The target is a BolA family transcriptional regulator from a Marinimicrobia bacterium.

Target sequence: MISEIEDLIKSKMNIVKISIADFSNNHKNHPGNSGGGHYQAVIISDDFKGLSLLERHKKIYSILGDLMQNEIHAFSMKTYTSDEFKNLDAQN

Starting binder, a nanobody numbered sequentially along its chain: EVQLVESGGGLVQPGRSLTLSCAASGFISSFDILGWYRQAPGKQRELVAAIIDLIPNYADSVKGRFTISRDNAKNSIYLQMNSLRPEDTALYYCAASDDSTRKSYWGQGTQVTVSS

Folding the sequences together gives this model.
Amino acid sequence: MISEIEDLIKSKMNIVKISIADFSNNHKNHPGNSGGGHYQAVIISDDFKGLSLLERHKKIYSILGDLMQNEIHAFSMKTYTSDEFKNLDAQN
Amino acid sequence: EVQLVESGGGLVQPGRSLTLSCAASGFISSFDILGWYRQAPGKQRELVAAIIDLIPNYADSVKGRFTISRDNAKNSIYLQMNSLRPEDTALYYCAASDDSTRKSYWGQGTQVTVSS
């Protein structure tokens, strides 16, 4: 599922780097009847330039489309341009 | 082949703290995702904290109580666990993943038991 998510996003955007972790098993309040996975991602793309955080998230959710309806219960993300990520790395 | 060895587990009272350490035989800077998983008896293994491309991420159940960190010079990954609860009782595993190859490496685990 993670590779399917990454490939779909890469097909629609110029991605510098994308990494996704699966937190699905932490939602054991829904045992035995999973409606989908829970994912947390870091996405770096200069296609985010000029977009607010809300606009960036809407862009990703729009690309995921049917996966959000059927396969993904929750998709949490942190989005950066290349410059934003370099600034974060330099603070570390 | 990367080897990961966890340490720092033990028996603690609720509300106390523990720090878990994970020593790696390979460079941790070469992995996209560094994480701590836990598994309680009879339950599925769950990801509780991960550093994803330098960015820490947490499960909701531990957010605000647990802090994941890394030290590239010591080739080590840490999990600071504060305000421990009985439901945090589990075998804790360190893991490192290369997202592009889907390869993951796991330690053997260190036991954390939270009980009065």

Nothing here comes from an assay; all structures and effects on binding are a model's predictions.

Imagine a binder that differs from the start only by I33R, in CDR1. How would its affinity compare? Its predicted affinity is far lower. The binder's Ile33 rests against the target's Ala21, and with arginine there the model cannot place the binder reliably. A long, charged side chain probably suits this small nonpolar contact poorly. The start remains the parent, the best design so far, on which each round builds.

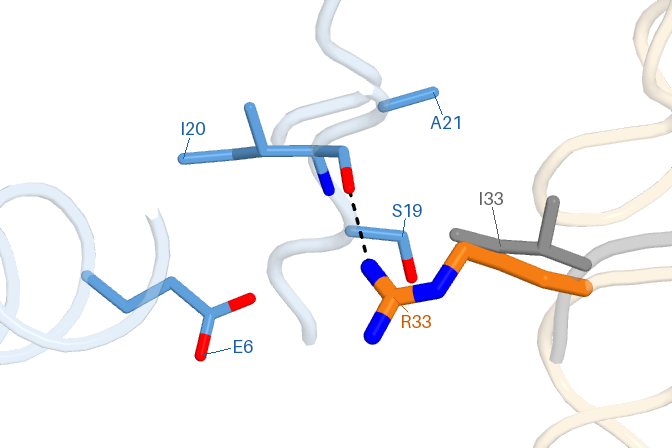
I33R near the target's Glu6, Ser19, Ile20 and Ala21, with the old side chain gray, the new one orange and target residues blue. Each close-up shows one of several predicted models, with close polar atoms joined by dashes; the text follows the consensus of the predictions, so the two can differ.

Should you expect P56Q, in CDR2, to boost binding? No, expect a decline. The backbone of the binder's Pro56 hydrogen-bonds to the target's Lys78, whereas Gln56 makes no lasting contact. The binder shifts, losing hydrogen bonds from its Asn57 and Tyr58 too. Proline's rigid ring may help shape this loop, and it stays.

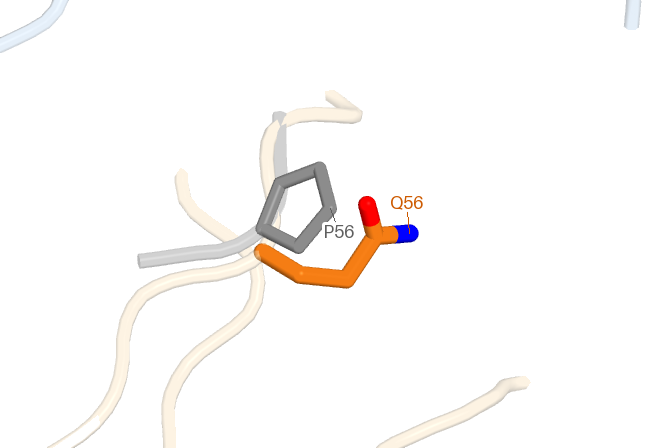
P56Q, with no target residue near enough to draw.

Is I52L, in CDR2, an improvement or a regression? Neither; it is predicted to perform on par, and the parent is kept. The binder's Ile52 lies against the target's Ser19, Ala21, Gln40 and Val42. Leucine trades Gln40 for the target's Ile20 and Ala41, while a little packing is lost elsewhere. An equally large hydrophobic side chain seems to cover these strands about as well.

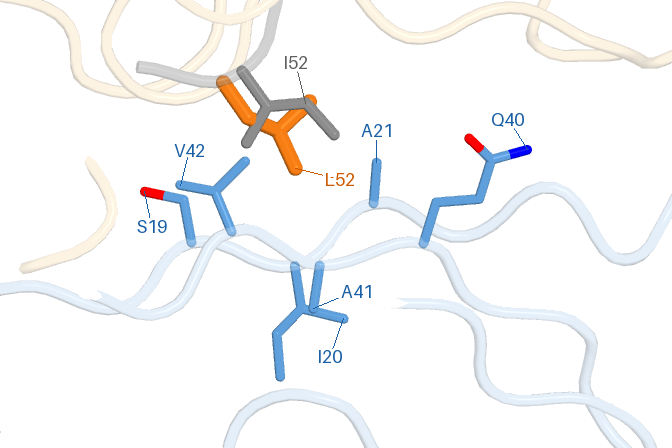
I52L beside the target's Ser19, Ile20, Ala21, Gln40, Ala41 and Val42.

Does the I52V variant bind more tightly than the parent? No, predicted binding is weaker, so Ile52 stays. Valine still reaches the target's Ser19 and Val42, but not Ala21 or Gln40, and the binder's Ile33 and Ile55 also lose packing. Since leucine is tolerated, valine's smaller size is the likely problem.

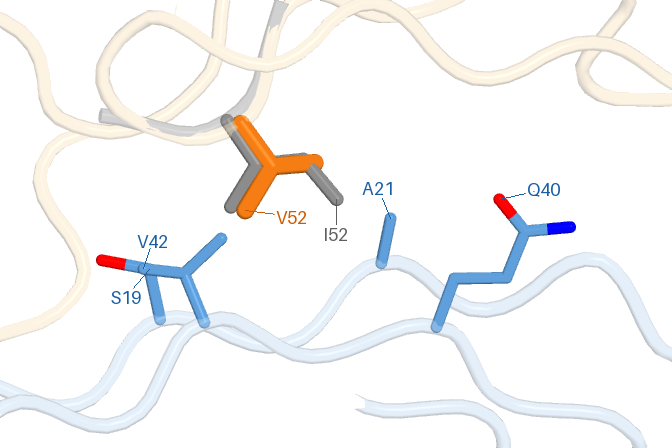
I52V beside the target's Ser19, Ala21, Gln40 and Val42.

What does I33F do to the interaction? It loosens the modelled interaction greatly and is dropped. Isoleucine's contact with the target's Ala21 gives way to a complex whose arrangement is uncertain. Phenylalanine is nonpolar too, which suggests that hydrophobicity alone is not enough here.

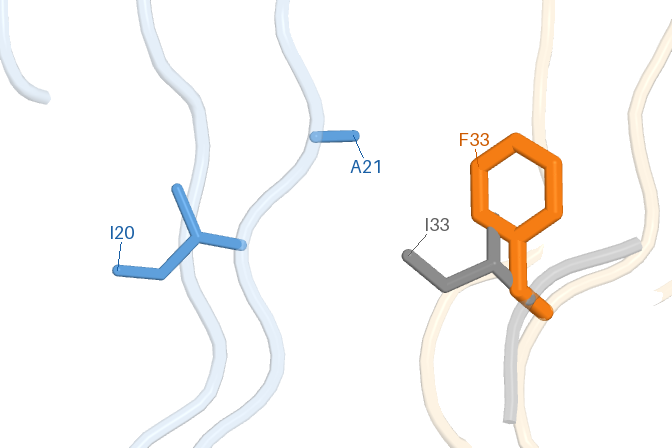
I33F near the target's Ile20 and Ala21.

Is I33W a gain, a loss or neutral for binding? It is a large predicted loss, and Ile33 stays. Again the model finds no dependable way to seat the binder. Arginine, phenylalanine and tryptophan are all larger than isoleucine, so room beside the target's Ala21 may be limited.

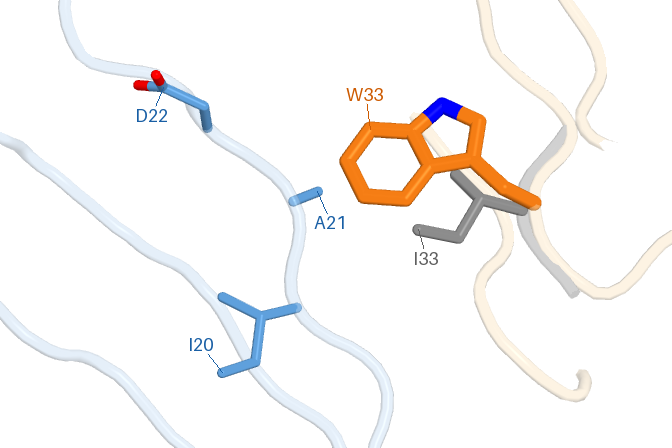
I33W laid onto the parent's pose, near the target's Ile20, Ala21 and Asp22.

Suppose the only change to the parent is P56L. How would affinity compare? It is predicted to be lower, so Pro56 stays. The parent has a backbone hydrogen bond from here to the target's Lys78, but the variant's placement is too uncertain to read contacts from. With both a polar and a nonpolar replacement falling short, proline's effect on the backbone is a plausible reason.

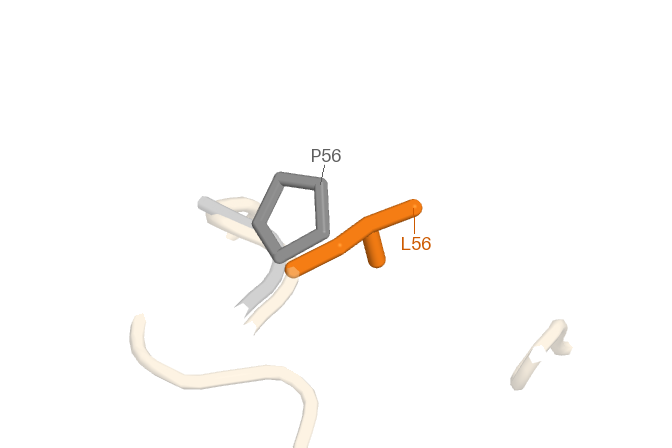
P56L, with no target residue close enough to show.

Is N57I, in CDR2, likely to boost binding? No, expect a steep decline, which leaves the parent as it is. The binder's Asn57 hydrogen-bonds to the target's Lys78, while the isoleucine variant settles into no trustworthy arrangement. Either the missing polar group or the branched bulk could be responsible; this round cannot separate them.

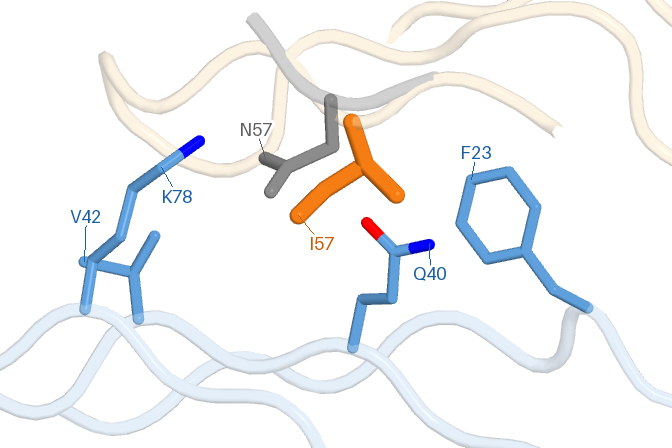
N57I laid onto the parent's pose, near the target's Phe23, Gln40, Val42 and Lys78.

Does N57G count as an improvement or a regression? It is a predicted improvement and becomes the parent. Gly57 only grazes the target's Phe23 and Gln40. The hydrogen bonds from binder positions 56 and 57 to the target's Lys78 disappear, as does the salt bridge from the binder's Arg102 to the target's Glu6. These losses do not explain the gain; glycine may relieve crowding or backbone strain.

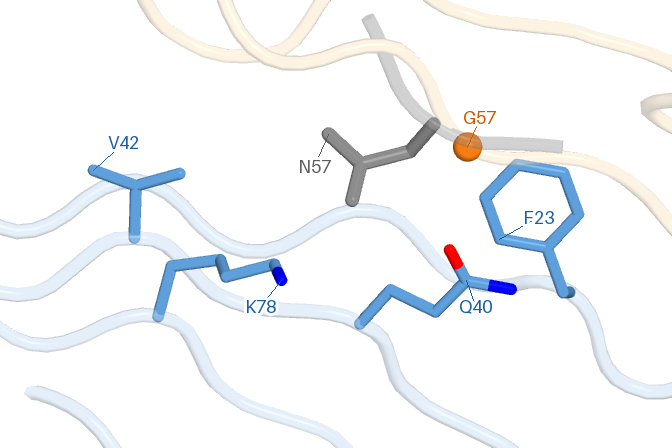
N57G near the target's Phe23, Gln40, Val42 and Lys78.

Does D32W, in CDR1, make this parent bind more tightly? No, computed binding is weaker, and Asp32 stays. Aspartate forms a salt bridge with the target's Lys17, whereas tryptophan finds no stable partner. The binder's Phe31 now touches Lys17, but its Ile33 leaves the target's Ala21. The new packing apparently cannot make up for these losses.

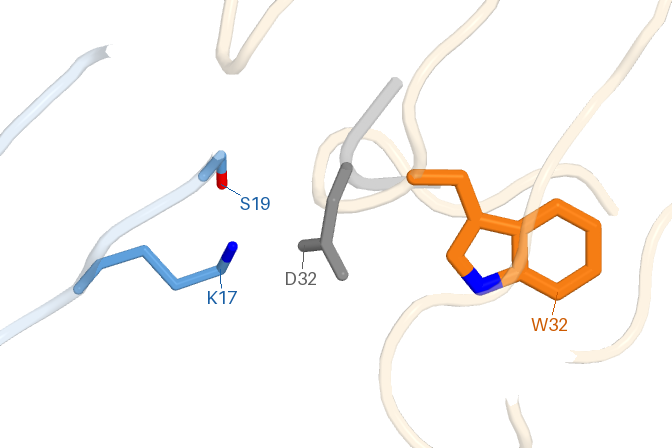
D32W near the target's Lys17 and Ser19.

What effect does Y58M, in CDR2, have on the interaction? It tightens the predicted interaction and is carried forward with Gly57. Both residues hydrogen-bond to the target's Gln40 through the backbone. Elsewhere, the binder's Gln44 comes against the target's Asn25, and its Asp60 and Ser61 gain hydrogen bonds to the target's His27 and Asn26. The benefit may therefore be indirect, through how neighbouring segments settle.

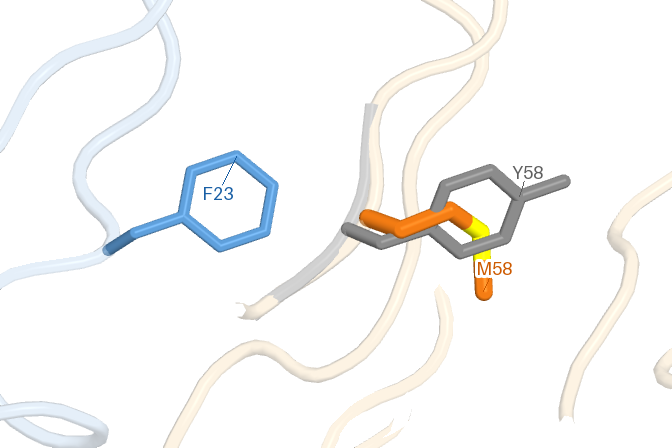
Y58M near the target's Phe23.

Would you label G57E a gain, a loss or neutral? It is a predicted loss, so Gly57 stays. Where glycine brushes the target's Phe23 and Gln40, glutamate presses on both and adds a salt bridge to the target's Lys78. However, the backbone hydrogen bond from the binder's Met58 to Gln40 goes, along with contacts from the binder's Gln44 and Asp60. The charge pair seems not to repay that disturbance.

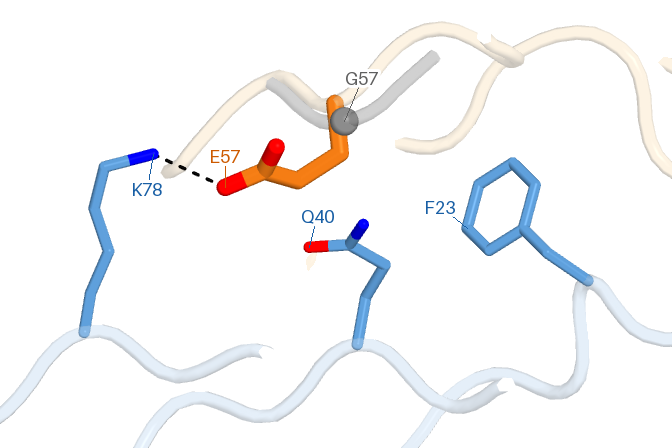
G57E near the target's Phe23, Gln40 and Lys78.

Picture the parent with only A59N added, in CDR2. How would its affinity compare? Modelled affinity is lower, and the change is dropped. The binder's Ala59 sits against the target's Phe23 and Asn26, while asparagine keeps only Phe23. The binder's Gln44, Glu46 and Asp60 also lose contacts with that target loop, suggesting that a small methyl group allows a closer fit.

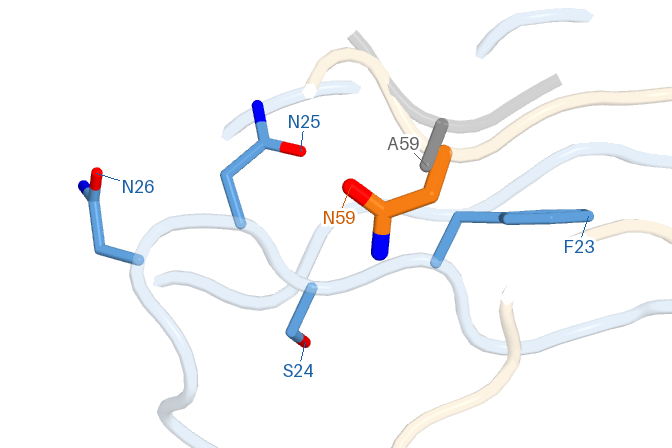
A59N beside the target's Phe23, Ser24, Asn25 and Asn26.

Should you expect a boost from G57V? No, a decline is predicted, and the parent stands. Valine contacts the target's Phe23 and Gln40 more fully than glycine does, but the binder's Met58 again loses its backbone hydrogen bond to Gln40. Added bulk, charged or not, appears to disturb the loop.

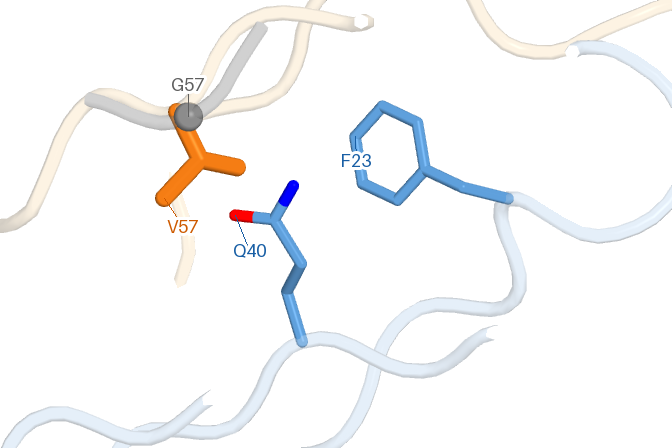
G57V near the target's Phe23 and Gln40.

Is I55Y, in CDR2, an improvement or a regression? It is a large predicted regression, so Ile55 stays. Tyrosine keeps isoleucine's contacts with the target's Val42, Lys78, Tyr80 and Leu88, and adds a hydrogen bond to Tyr80. Yet the binder's Gln44, Asp60 and Ser61 lose their hold on the target's Asn25, His27 and Asn26. The big ring may nudge the binder away from that loop.

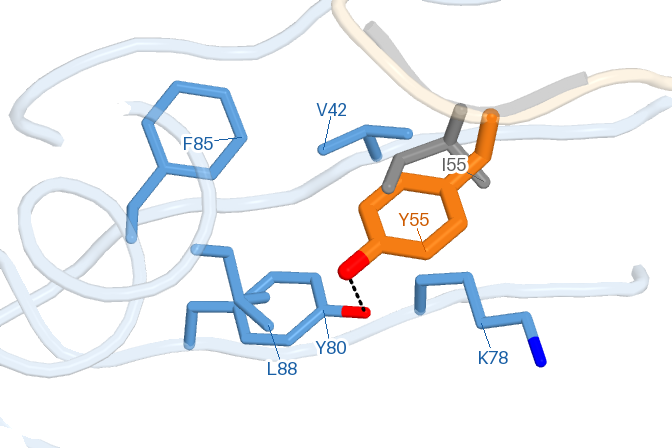
I55Y among the target's Val42, Lys78, Tyr80, Phe85 and Leu88.

Does the G57N variant bind more tightly than the parent? No, predicted binding is far weaker, and glycine is kept. The restored asparagine leans on the target's Phe23 and Gln40 without recovering its hydrogen bond to Lys78, and the binder's Gln44 and Ser61 lose contacts. Glycine thus outranks asparagine with either tyrosine or methionine at binder position 58.

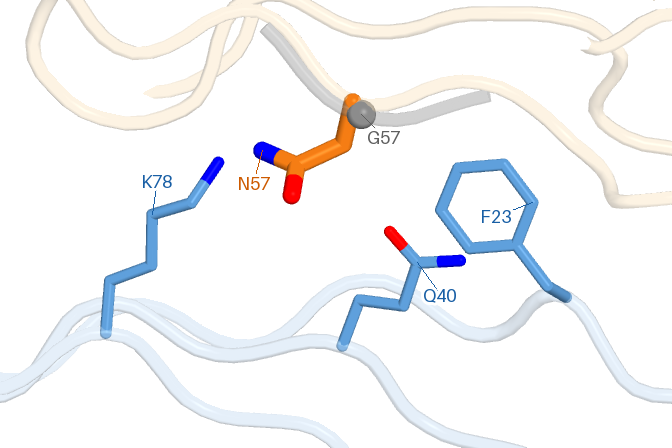
G57N near the target's Phe23, Gln40 and Lys78.

What does D53L, in CDR2, do to the interaction? It is predicted to tighten it, and the variant becomes the parent. Leucine gives up aspartate's salt bridge to the target's Lys17 and hydrogen bond to Ser19, but lies against both residues, keeps the contact with Val42 and reaches Phe85. The binder's Asp99, in CDR3, now hydrogen-bonds to Ser19. This partly nonpolar patch probably rewards hydrophobic cover while other residues supply the polar partners.

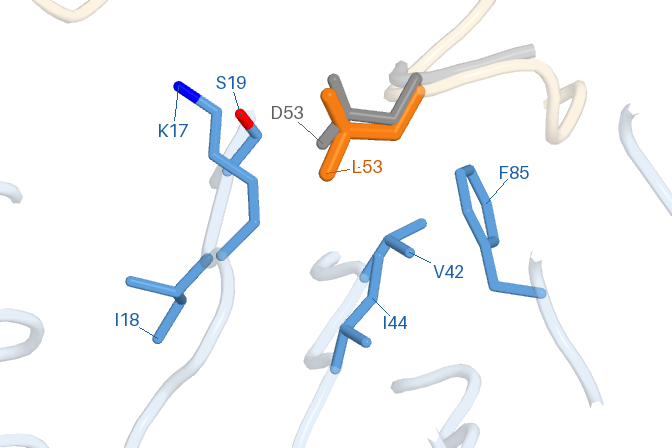
D53L among the target's Lys17, Ser19, Val42, Ile44 and Phe85.

Is I55T a gain, a loss or neutral? It is neutral in the predictions, and the parent keeps Ile55. Threonine still touches the target's Val42 and Lys78, and replaces packing against Tyr80 with a hydrogen bond to it. Its compact, branched shape resembles isoleucine's, which may be why it is tolerated where tyrosine is not.

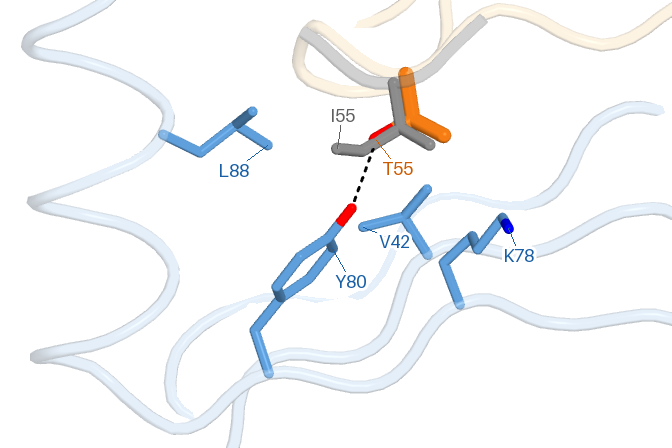
I55T among the target's Val42, Lys78, Tyr80 and Leu88.

The best design overall carries D53L, N57G and Y58M. Its predicted binding ranks far above the start's, and its interface is modelled with confidence.

Final sequence: EVQLVESGGGLVQPGRSLTLSCAASGFISSFDILGWYRQAPGKQRELVAAIILLIPGMADSVKGRFTISRDNAKNSIYLQMNSLRPEDTALYYCAASDDSTRKSYWGQGTQVTVSS

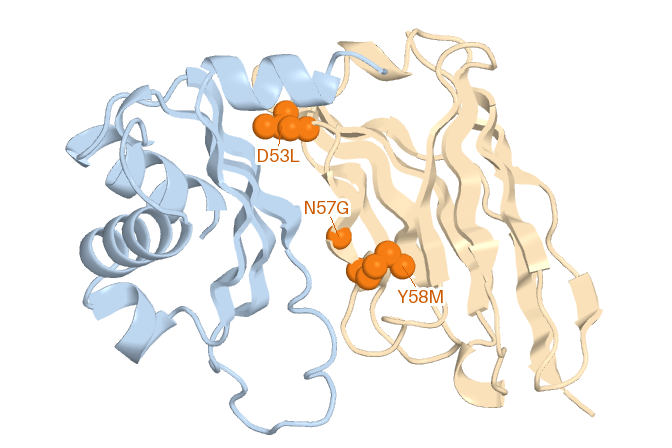
The final complex, with the target pale blue, the binder pale orange and the side chains changed by D53L, N57G and Y58M as orange spheres.

The predictions favor a binder whose CDR2 lays medium-sized hydrophobic side chains across the target's strands and adjoining helix. The binder's Ile52, or equally leucine, covers the target's Ser19, Ala21 and Val42, and its Leu53 spans the target's Lys17, Val42 and Phe85. The binder's Leu54, never varied, meets the target's Phe85 and Asp89, while position 55 takes a compact isoleucine or threonine. Further along the binder, the preferred residues are proline at 56, glycine at 57, methionine at 58 and a small alanine at 59, against the target's Phe23. Framework residues Arg45, Glu46 and Leu47 hold the same target loop. In CDR1, the predictions favor Asp32 paired with the target's Lys17, and Ile33 against the target's Ala21.

They disfavor large side chains at binder positions 32, 33 and 55, shrinking 52 to valine, replacing Pro56, and adding bulk at 57 or 59. An extra salt bridge or hydrogen bond is no promise of better predicted binding when contacts elsewhere are lost along the way.